Side-chain swaps in a minibinder against a DUF72 protein

A tyrosine on a helix of the target, a DUF72 domain-containing protein from Bacillales, stands out in this binding site: side chains from two helices of a 63-residue minibinder gather around its ring. None of the binders here has been made or assayed, and all structures and effects on binding are predictions.

Target sequence: MIYIGLTGWGDHDSLYPPRIGSAQKLFHYASTFPIVELDASFYAVQPERNHEKKWIKDTPDDFQFVVKAYQGMTGHQRGEIPFASKEDMFDAFILSLTPLIREGKLAMVLFQFPPWFDCKKEHVHYLRWCKEKMGDIPCALEFRNRTWFSDEFYEQTLSFMEKEGWIHSVCDEPQVGEGSIPPVIQATHRDKKHWSDFMEGINRAGFTRQTMRIGVK

Starting binder: DEEEKFQAENVKNAAKFLRNLIEGGGDDPDSQEEIANFAQELMRMMKQLAQMIRERRQRQRQQ

The predicted pose of the binder on its target:
Amino acid sequence: MIYIGLTGWGDHDSLYPPRIGSAQKLFHYASTFPIVELDASFYAVQPERNHEKKWIKDTPDDFQFVVKAYQGMTGHQRGEIPFASKEDMFDAFILSLTPLIREGKLAMVLFQFPPWFDCKKEHVHYLRWCKEKMGDIPCALEFRNRTWFSDEFYEQTLSFMEKEGWIHSVCDEPQVGEGSIPPVIQATHRDKKHWSDFMEGINRAGFTRQTMRIGVK
Amino acid sequence: DEEEKFQAENVKNAAKFLRNLIEGGGDDPDSQEEIANFAQELMRMMKQLAQMIRERRQRQRQQ
Repeated sequence: MIYIGLTGWGDHDSLYPPRIGSAQKLFHYASTFPIVELDASFYAVQPERNHEKKWIKDTPDDFQFVVKAYQGMTGHQRGEIPFASKEDMFDAFILSLTPLIREGKLAMVLFQFPPWFDCKKEHVHYLRWCKEKMGDIPCALEFRNRTWFSDEFYEQTLSFMEKEGWIHSVCDEPQVGEGSIPPVIQATHRDKKHWSDFMEGINRAGFTRQTMRIGVK
Repeated sequence: DEEEKFQAENVKNAAKFLRNLIEGGGDDPDSQEEIANFAQELMRMMKQLAQMIRERRQRQRQQ
């Protein structure tokens, strides 16, 4: 089974009846697609009540969310963040996921790193720390810096992701010069039967920033 | 500057999200709190973009 979903549900007006209210869009989205990438969590750590009263309520029991990691967790916000420490930030984010985990609706957390997150020892150590903090929560990893997939580091990066249990998020954007991230197709998750079929579906189908295809066979 | 372009795109997308949040929100306290929290995060993102621009201009003047 290949799960096909989109990034968010708010900006796809062709999917909805005319004059649909924003509060009704997720319910209609979930009647068409079994999965969505939730980007609201990137901009602000969401309160638990949003998951329980809004997103769980409006979706079928088998519906899945890919939750984007908060921008402070990936270093997008390099200045002041609204948390006393990185540990407090991760704890608050993980706590916010509790309703989705309890209801079996959390497919994974997507760590999308910014273009200044390059391949070096400090950043490898940070990735290990992130995985340790996330525990058993499935985590996907998406790079924006080419050094991770340079000829020098390509194989070590894929081996690292497999050994650490990072799901590889394949970017299917058009290749534009040397700054672009090339498509990478390889299963890296430890639970190979379930996640290998899932990642192969994504890798084969491709997906763009605006469209997500997630295959589960 | 790739980093500035990336952050500018993030600010643009966050602004679109905030607009949708306002249009979809009710007048209840929970919706207003959500809008206020998101607006604060957007302000932080905009401050970071402004700082990136200032740092680039400083580097250009010193060269």

That tyrosine is target Y43, met by binder A14, F17, F38, E41 and M45. Each mutant carries one swap in the binder and is compared with the baseline, the best design so far.

Would dropping E33M from the panel mean missing a better binder? No, predicted binding falls steeply. On the binder's second helix, E33 forms a salt bridge with target R49. Methionine has no charge to offer the arginine, which may explain why the mutant cannot be placed reliably on the target.

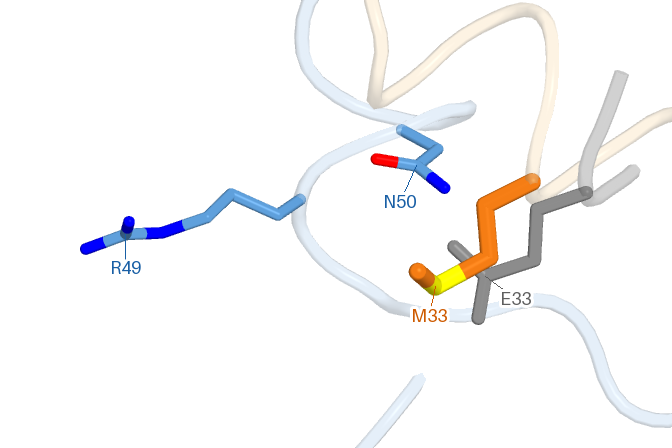
E33M near target R49 and N50, with the old side chain gray, the new one orange and target residues blue. Here and below, any dashes link polar atoms that lie close in one sampled model; the description keeps to bonds found in a majority of the models.

What happens to binding when the binder carries K16R? It is predicted to improve. K16, on the first helix, has no lasting partner, whereas arginine forms a salt bridge with target D11. The charge is unchanged, so arginine's longer reach and broad guanidinium group probably make the difference. K16R joins the baseline.

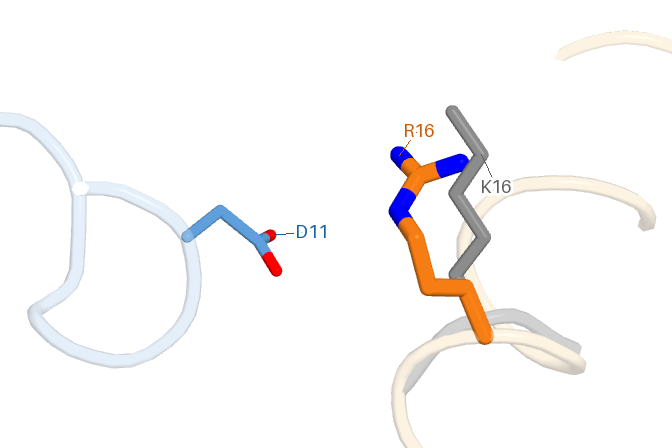
K16R beside target D11.

Suppose F38Y were present. Would the binder be poorer? Yes, by prediction. F38, on the second helix, rests against target Y43. Tyrosine keeps that contact, touches target A40 and Q46, and hydrogen-bonds to the A40 backbone. However, binder E34 trades target N50 for H51, and binder D30 loses its salt bridge to target K53. Those shifts may outweigh the local gain.

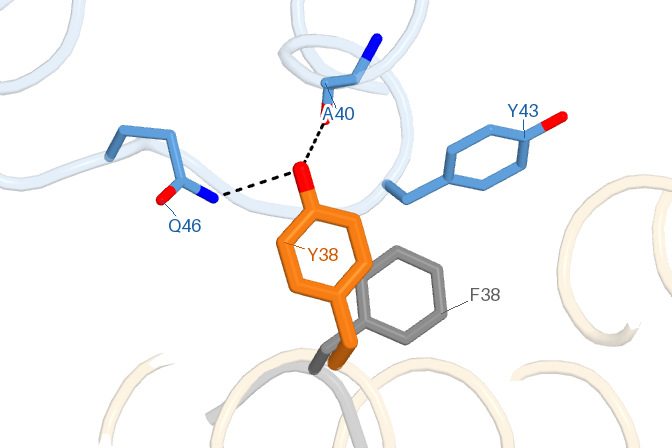
F38Y with target A40, Y43 and Q46.

If L21Q were left out, would a better binder be missed? No, modelled binding declines. L21, on the first helix, has no steady contact with the target, and glutamine only grazes target H51. Binder R16 gains packing against target D11, but binder D30 and E34 lose contacts with target R49, K53 and N50. The leucine may help position the helices.

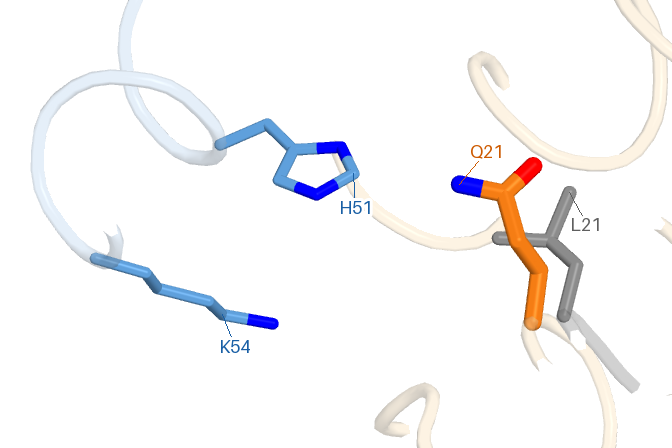
L21Q near target H51 and K54.

How does binding respond to E34D? It is expected to stay level. The shorter acid, on the second helix, keeps the hydrogen bond to target N50 and the salt bridge to target K54, and adds a bridge to target R49. Either acid seems to suit this basic patch, and the baseline retains E34.

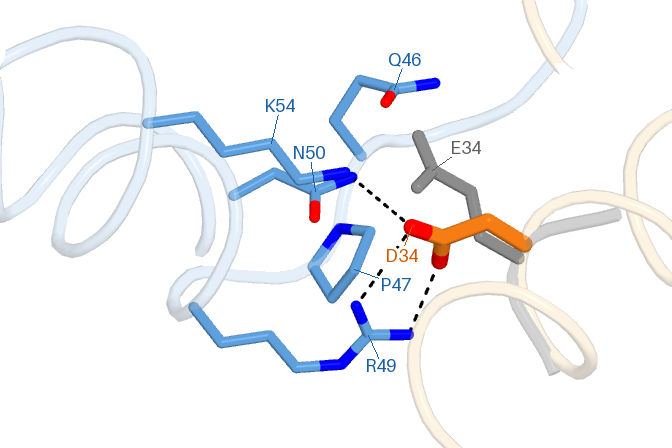
E34D among target Q46, R49, N50 and K54.

Would F6Y make this a poorer binder? No, the prediction is a much better one. On the first helix, F6 nestles against target H76, P114, P115 and W116. Tyrosine preserves that packing and adds hydrogen bonds to target H76 and Q112, so its hydroxyl appears to satisfy polar partners at little cost to the fit. Elsewhere, binder E41 gains a hydrogen bond to target Q77, and binder M52 meets target R78. The baseline now carries F6Y/K16R.

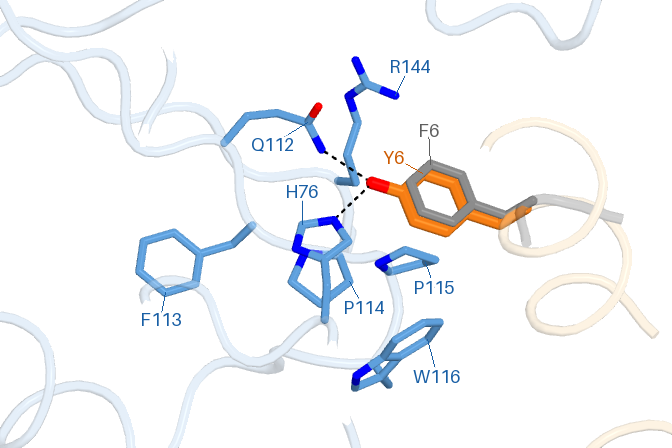
F6Y with target H76, Q112, P114, P115 and W116.

Would setting N37E aside cost us a better binder? No, computed binding weakens. N37, on the second helix, hydrogen-bonds to target Q46, while glutamate lies against target A44 instead. Exchanging a polar partnership for a charge beside a methyl group is plausibly a poor trade, even though binder E41 gains a hydrogen bond to target Q71.

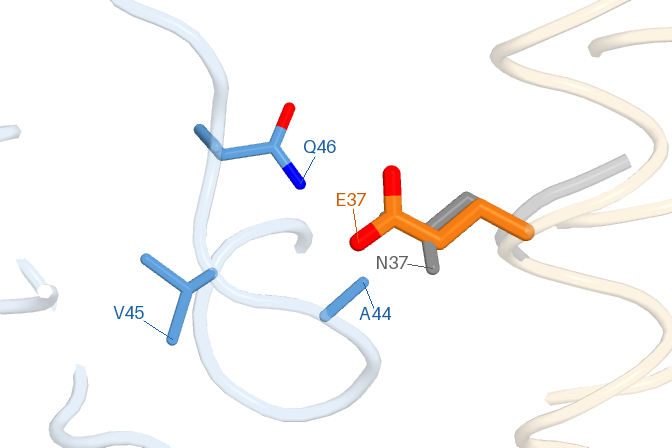
N37E near target A44, V45 and Q46.

What does Q40K do to binding? The prediction hardly moves. Neither side chain at this second-helix position holds a contact with the target, which probably explains why the added charge matters so little. The baseline keeps Q40.

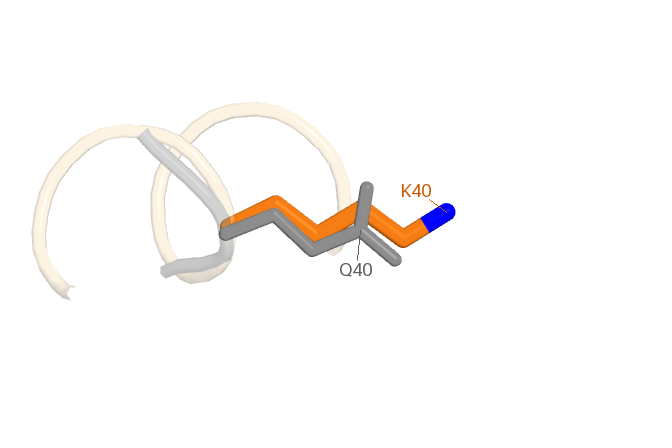
Q40K, with no target residue close enough to draw.

Suppose the binder carried R44W. Would it bind less well? Yes, much less well in the prediction. Both arginine and tryptophan at this second-helix position lean on target P82, so the contacts do not explain the loss.

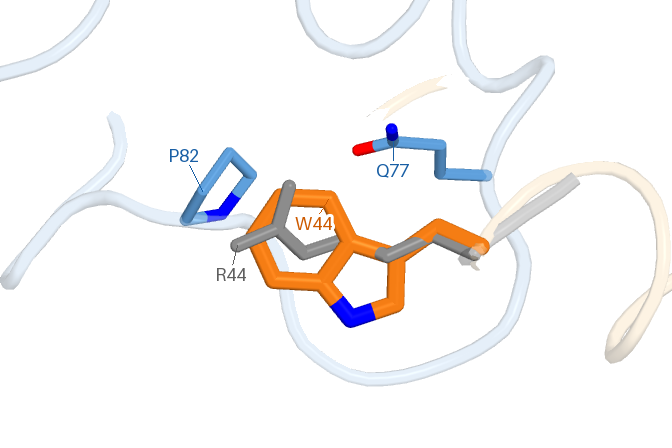
R44W beside target Q77 and P82.

Would omitting E41L mean overlooking an improvement? No, expected binding drops sharply. From the second helix, E41 lies against target Y43, A44 and Y70 and hydrogen-bonds to Y70 and Q77. The mutant has no dependable binding pose. Leucine offers only nonpolar surface, suggesting that the carboxylate is needed.

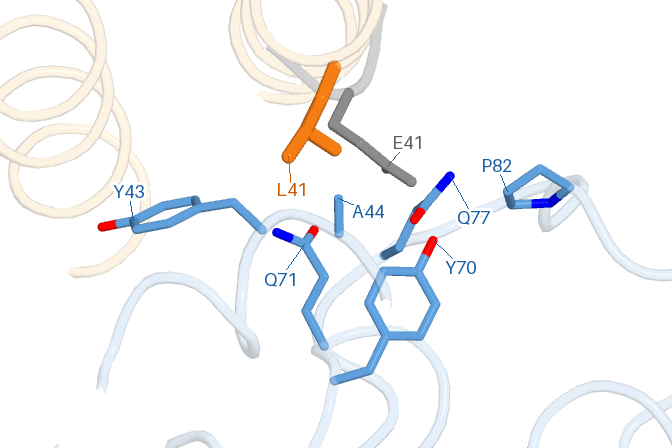
E41L among target Y43, A44, Y70 and Q77.

What becomes of binding with M45N? It is predicted to deteriorate. M45, on the second helix, presses against target Y43 and Q71. Asparagine replaces that packing with a hydrogen bond to Q71, while the links from binder E33, E41 and M52 to target R49, Q77 and R78, respectively, lapse. A short polar group apparently cannot replace methionine's long nonpolar chain.

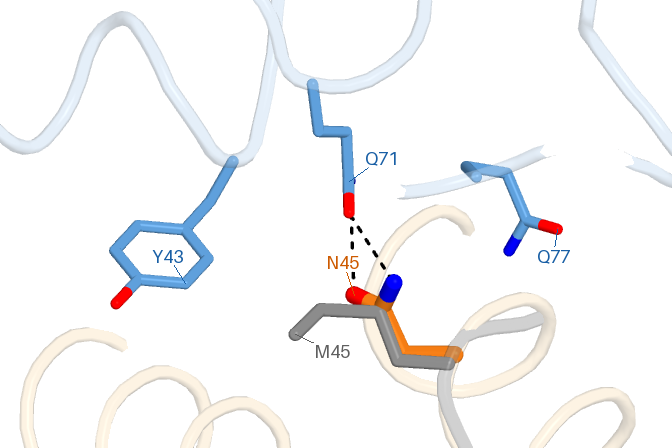
M45N with target Y43, Q71 and Q77.

With E3G in place, would the binder be poorer? Yes, far poorer by computation. E3, early in the first helix, pairs its charge with target R78 and rests on target W116. The mutant has no trustworthy placement. Glycine removes the side chain and tends to loosen helices, and either effect could contribute.

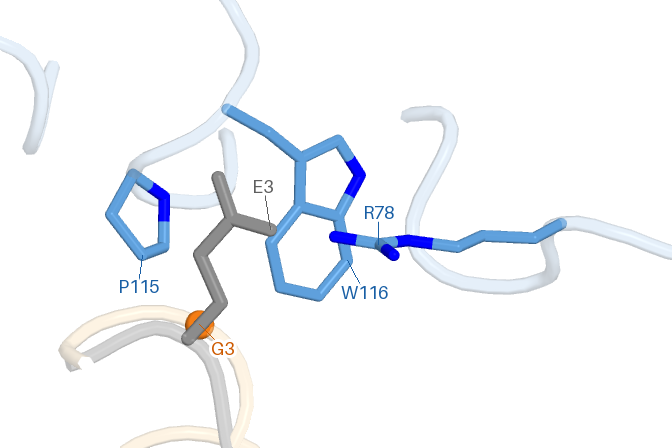
E3G laid onto the baseline's pose, with target R78, P115 and W116.

Would a panel without E41Y lack a better binder? No, predicted binding is far weaker. As with leucine, no convincing pose emerges once the glutamate that bonds to target Y70 and Q77 is gone. Tyrosine can form hydrogen bonds too, so the position seems to require glutamate's particular charge or shape.

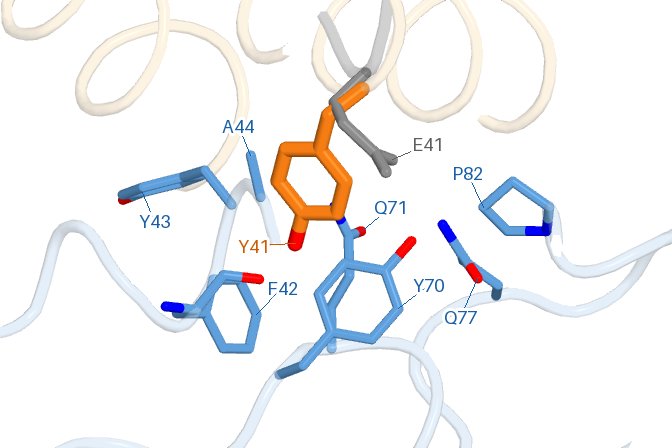
E41Y laid onto the baseline's pose, with target Y43, A44, Y70 and Q77.

How does the binder fare with Q48W? Modelled binding worsens. Q48, on the second helix, hydrogen-bonds to the backbone of target H76 and R78. Tryptophan spreads across target Q77, R78 and G79 without those bonds, and binder E41 loses its bond to Q77. Broader packing seems a poor substitute for holding this loop by its backbone.

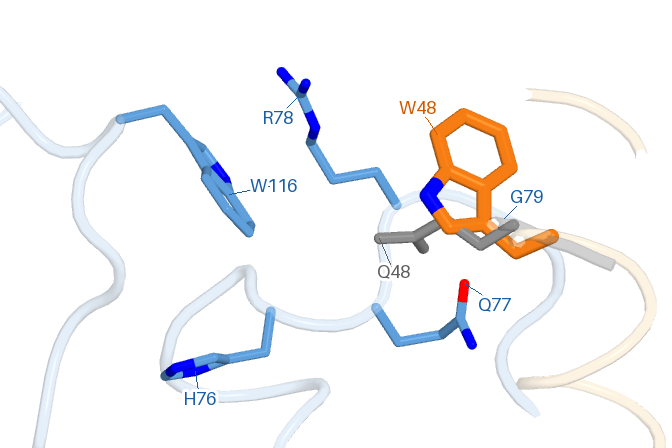
Q48W along target H76, Q77, R78 and G79.

Suppose N10E were introduced. Would binding suffer? Yes, it is predicted to. Both side chains at this first-helix position only brush target F42 and Y43. A faint contact with target H76 disappears, as does the salt bridge from binder E33 to target R49, but the local contacts offer no clear cause.

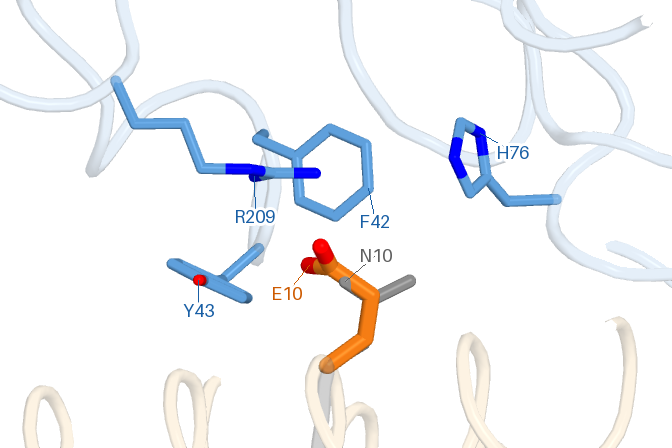
N10E near target F42, Y43, H76 and R209.

Would discarding Q48E mean losing a better binder? No, computed binding is much weaker. Glutamate still touches target R78, but the backbone hydrogen bonds vanish and binder M52 leaves target W116. Glutamate has nearly glutamine's shape yet cannot donate a hydrogen bond to a backbone carbonyl. Together with Q48W, this points to the amide as the useful feature.

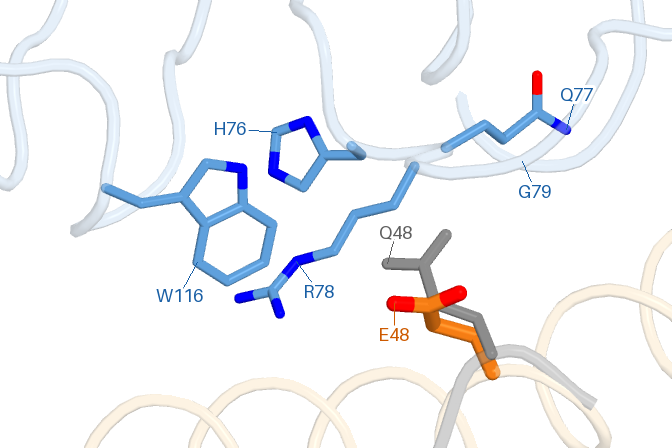
Q48E with target H76, Q77, R78 and W116.

What happens when the binder carries Q7E? Binding is expected to stay about the same. Either side chain at this first-helix position only skims target W116, so there is probably little to gain or lose. The baseline keeps Q7.

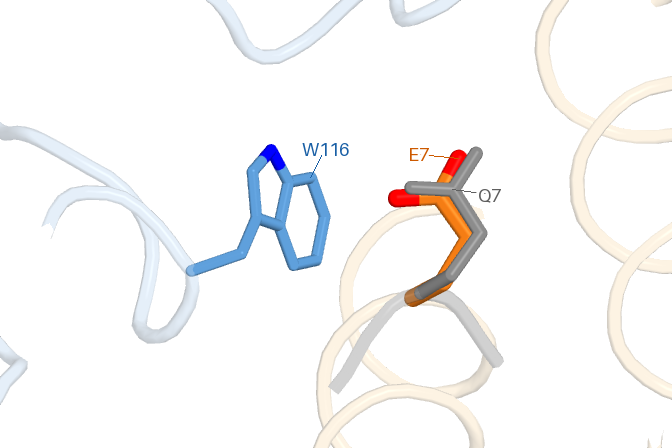
Q7E beside target W116.

The best design overall is F6Y/K16R, with a confidently modelled interface and far better predicted binding than the starting binder.

Final binder: DEEEKYQAENVKNAARFLRNLIEGGGDDPDSQEEIANFAQELMRMMKQLAQMIRERRQRQRQQ

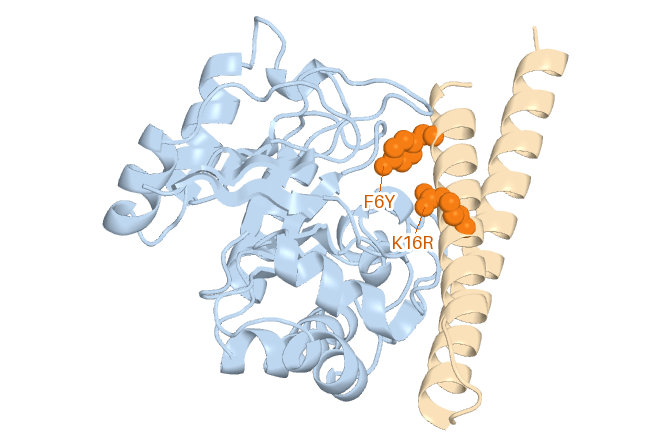
The whole final complex, with the target pale blue, the binder pale orange and the F6Y/K16R side chains as orange spheres.

On the binder's first helix, the predictions favor tyrosine at position 6, combining packing on the target's P114 to W116 loop with hydrogen bonds to target H76 and Q112. They also favor arginine at 16 for target D11 and glutamate at 3 for target R78. Around target Y43, the preferred design presents nonpolar A14, F17, F38 and M45, alongside an E41 that bonds to target Y70 and Q77. Binder Q48 supplies an amide for the target's loop backbone, and acids at binder positions 30, 33 and 34 complement target R49, K53 and K54, with either acid serving at 34.

The predictions argue against removing the binder's acids at 3, 33 or 41, adding glutamate at 10, 37 or 48, placing tryptophan at 44 or 48, and making the more polar swaps tried at 21, 38 and 45. Binder positions 7 and 40 tolerate the swaps examined. A new hydrogen bond looks most promising when the surrounding contacts survive it.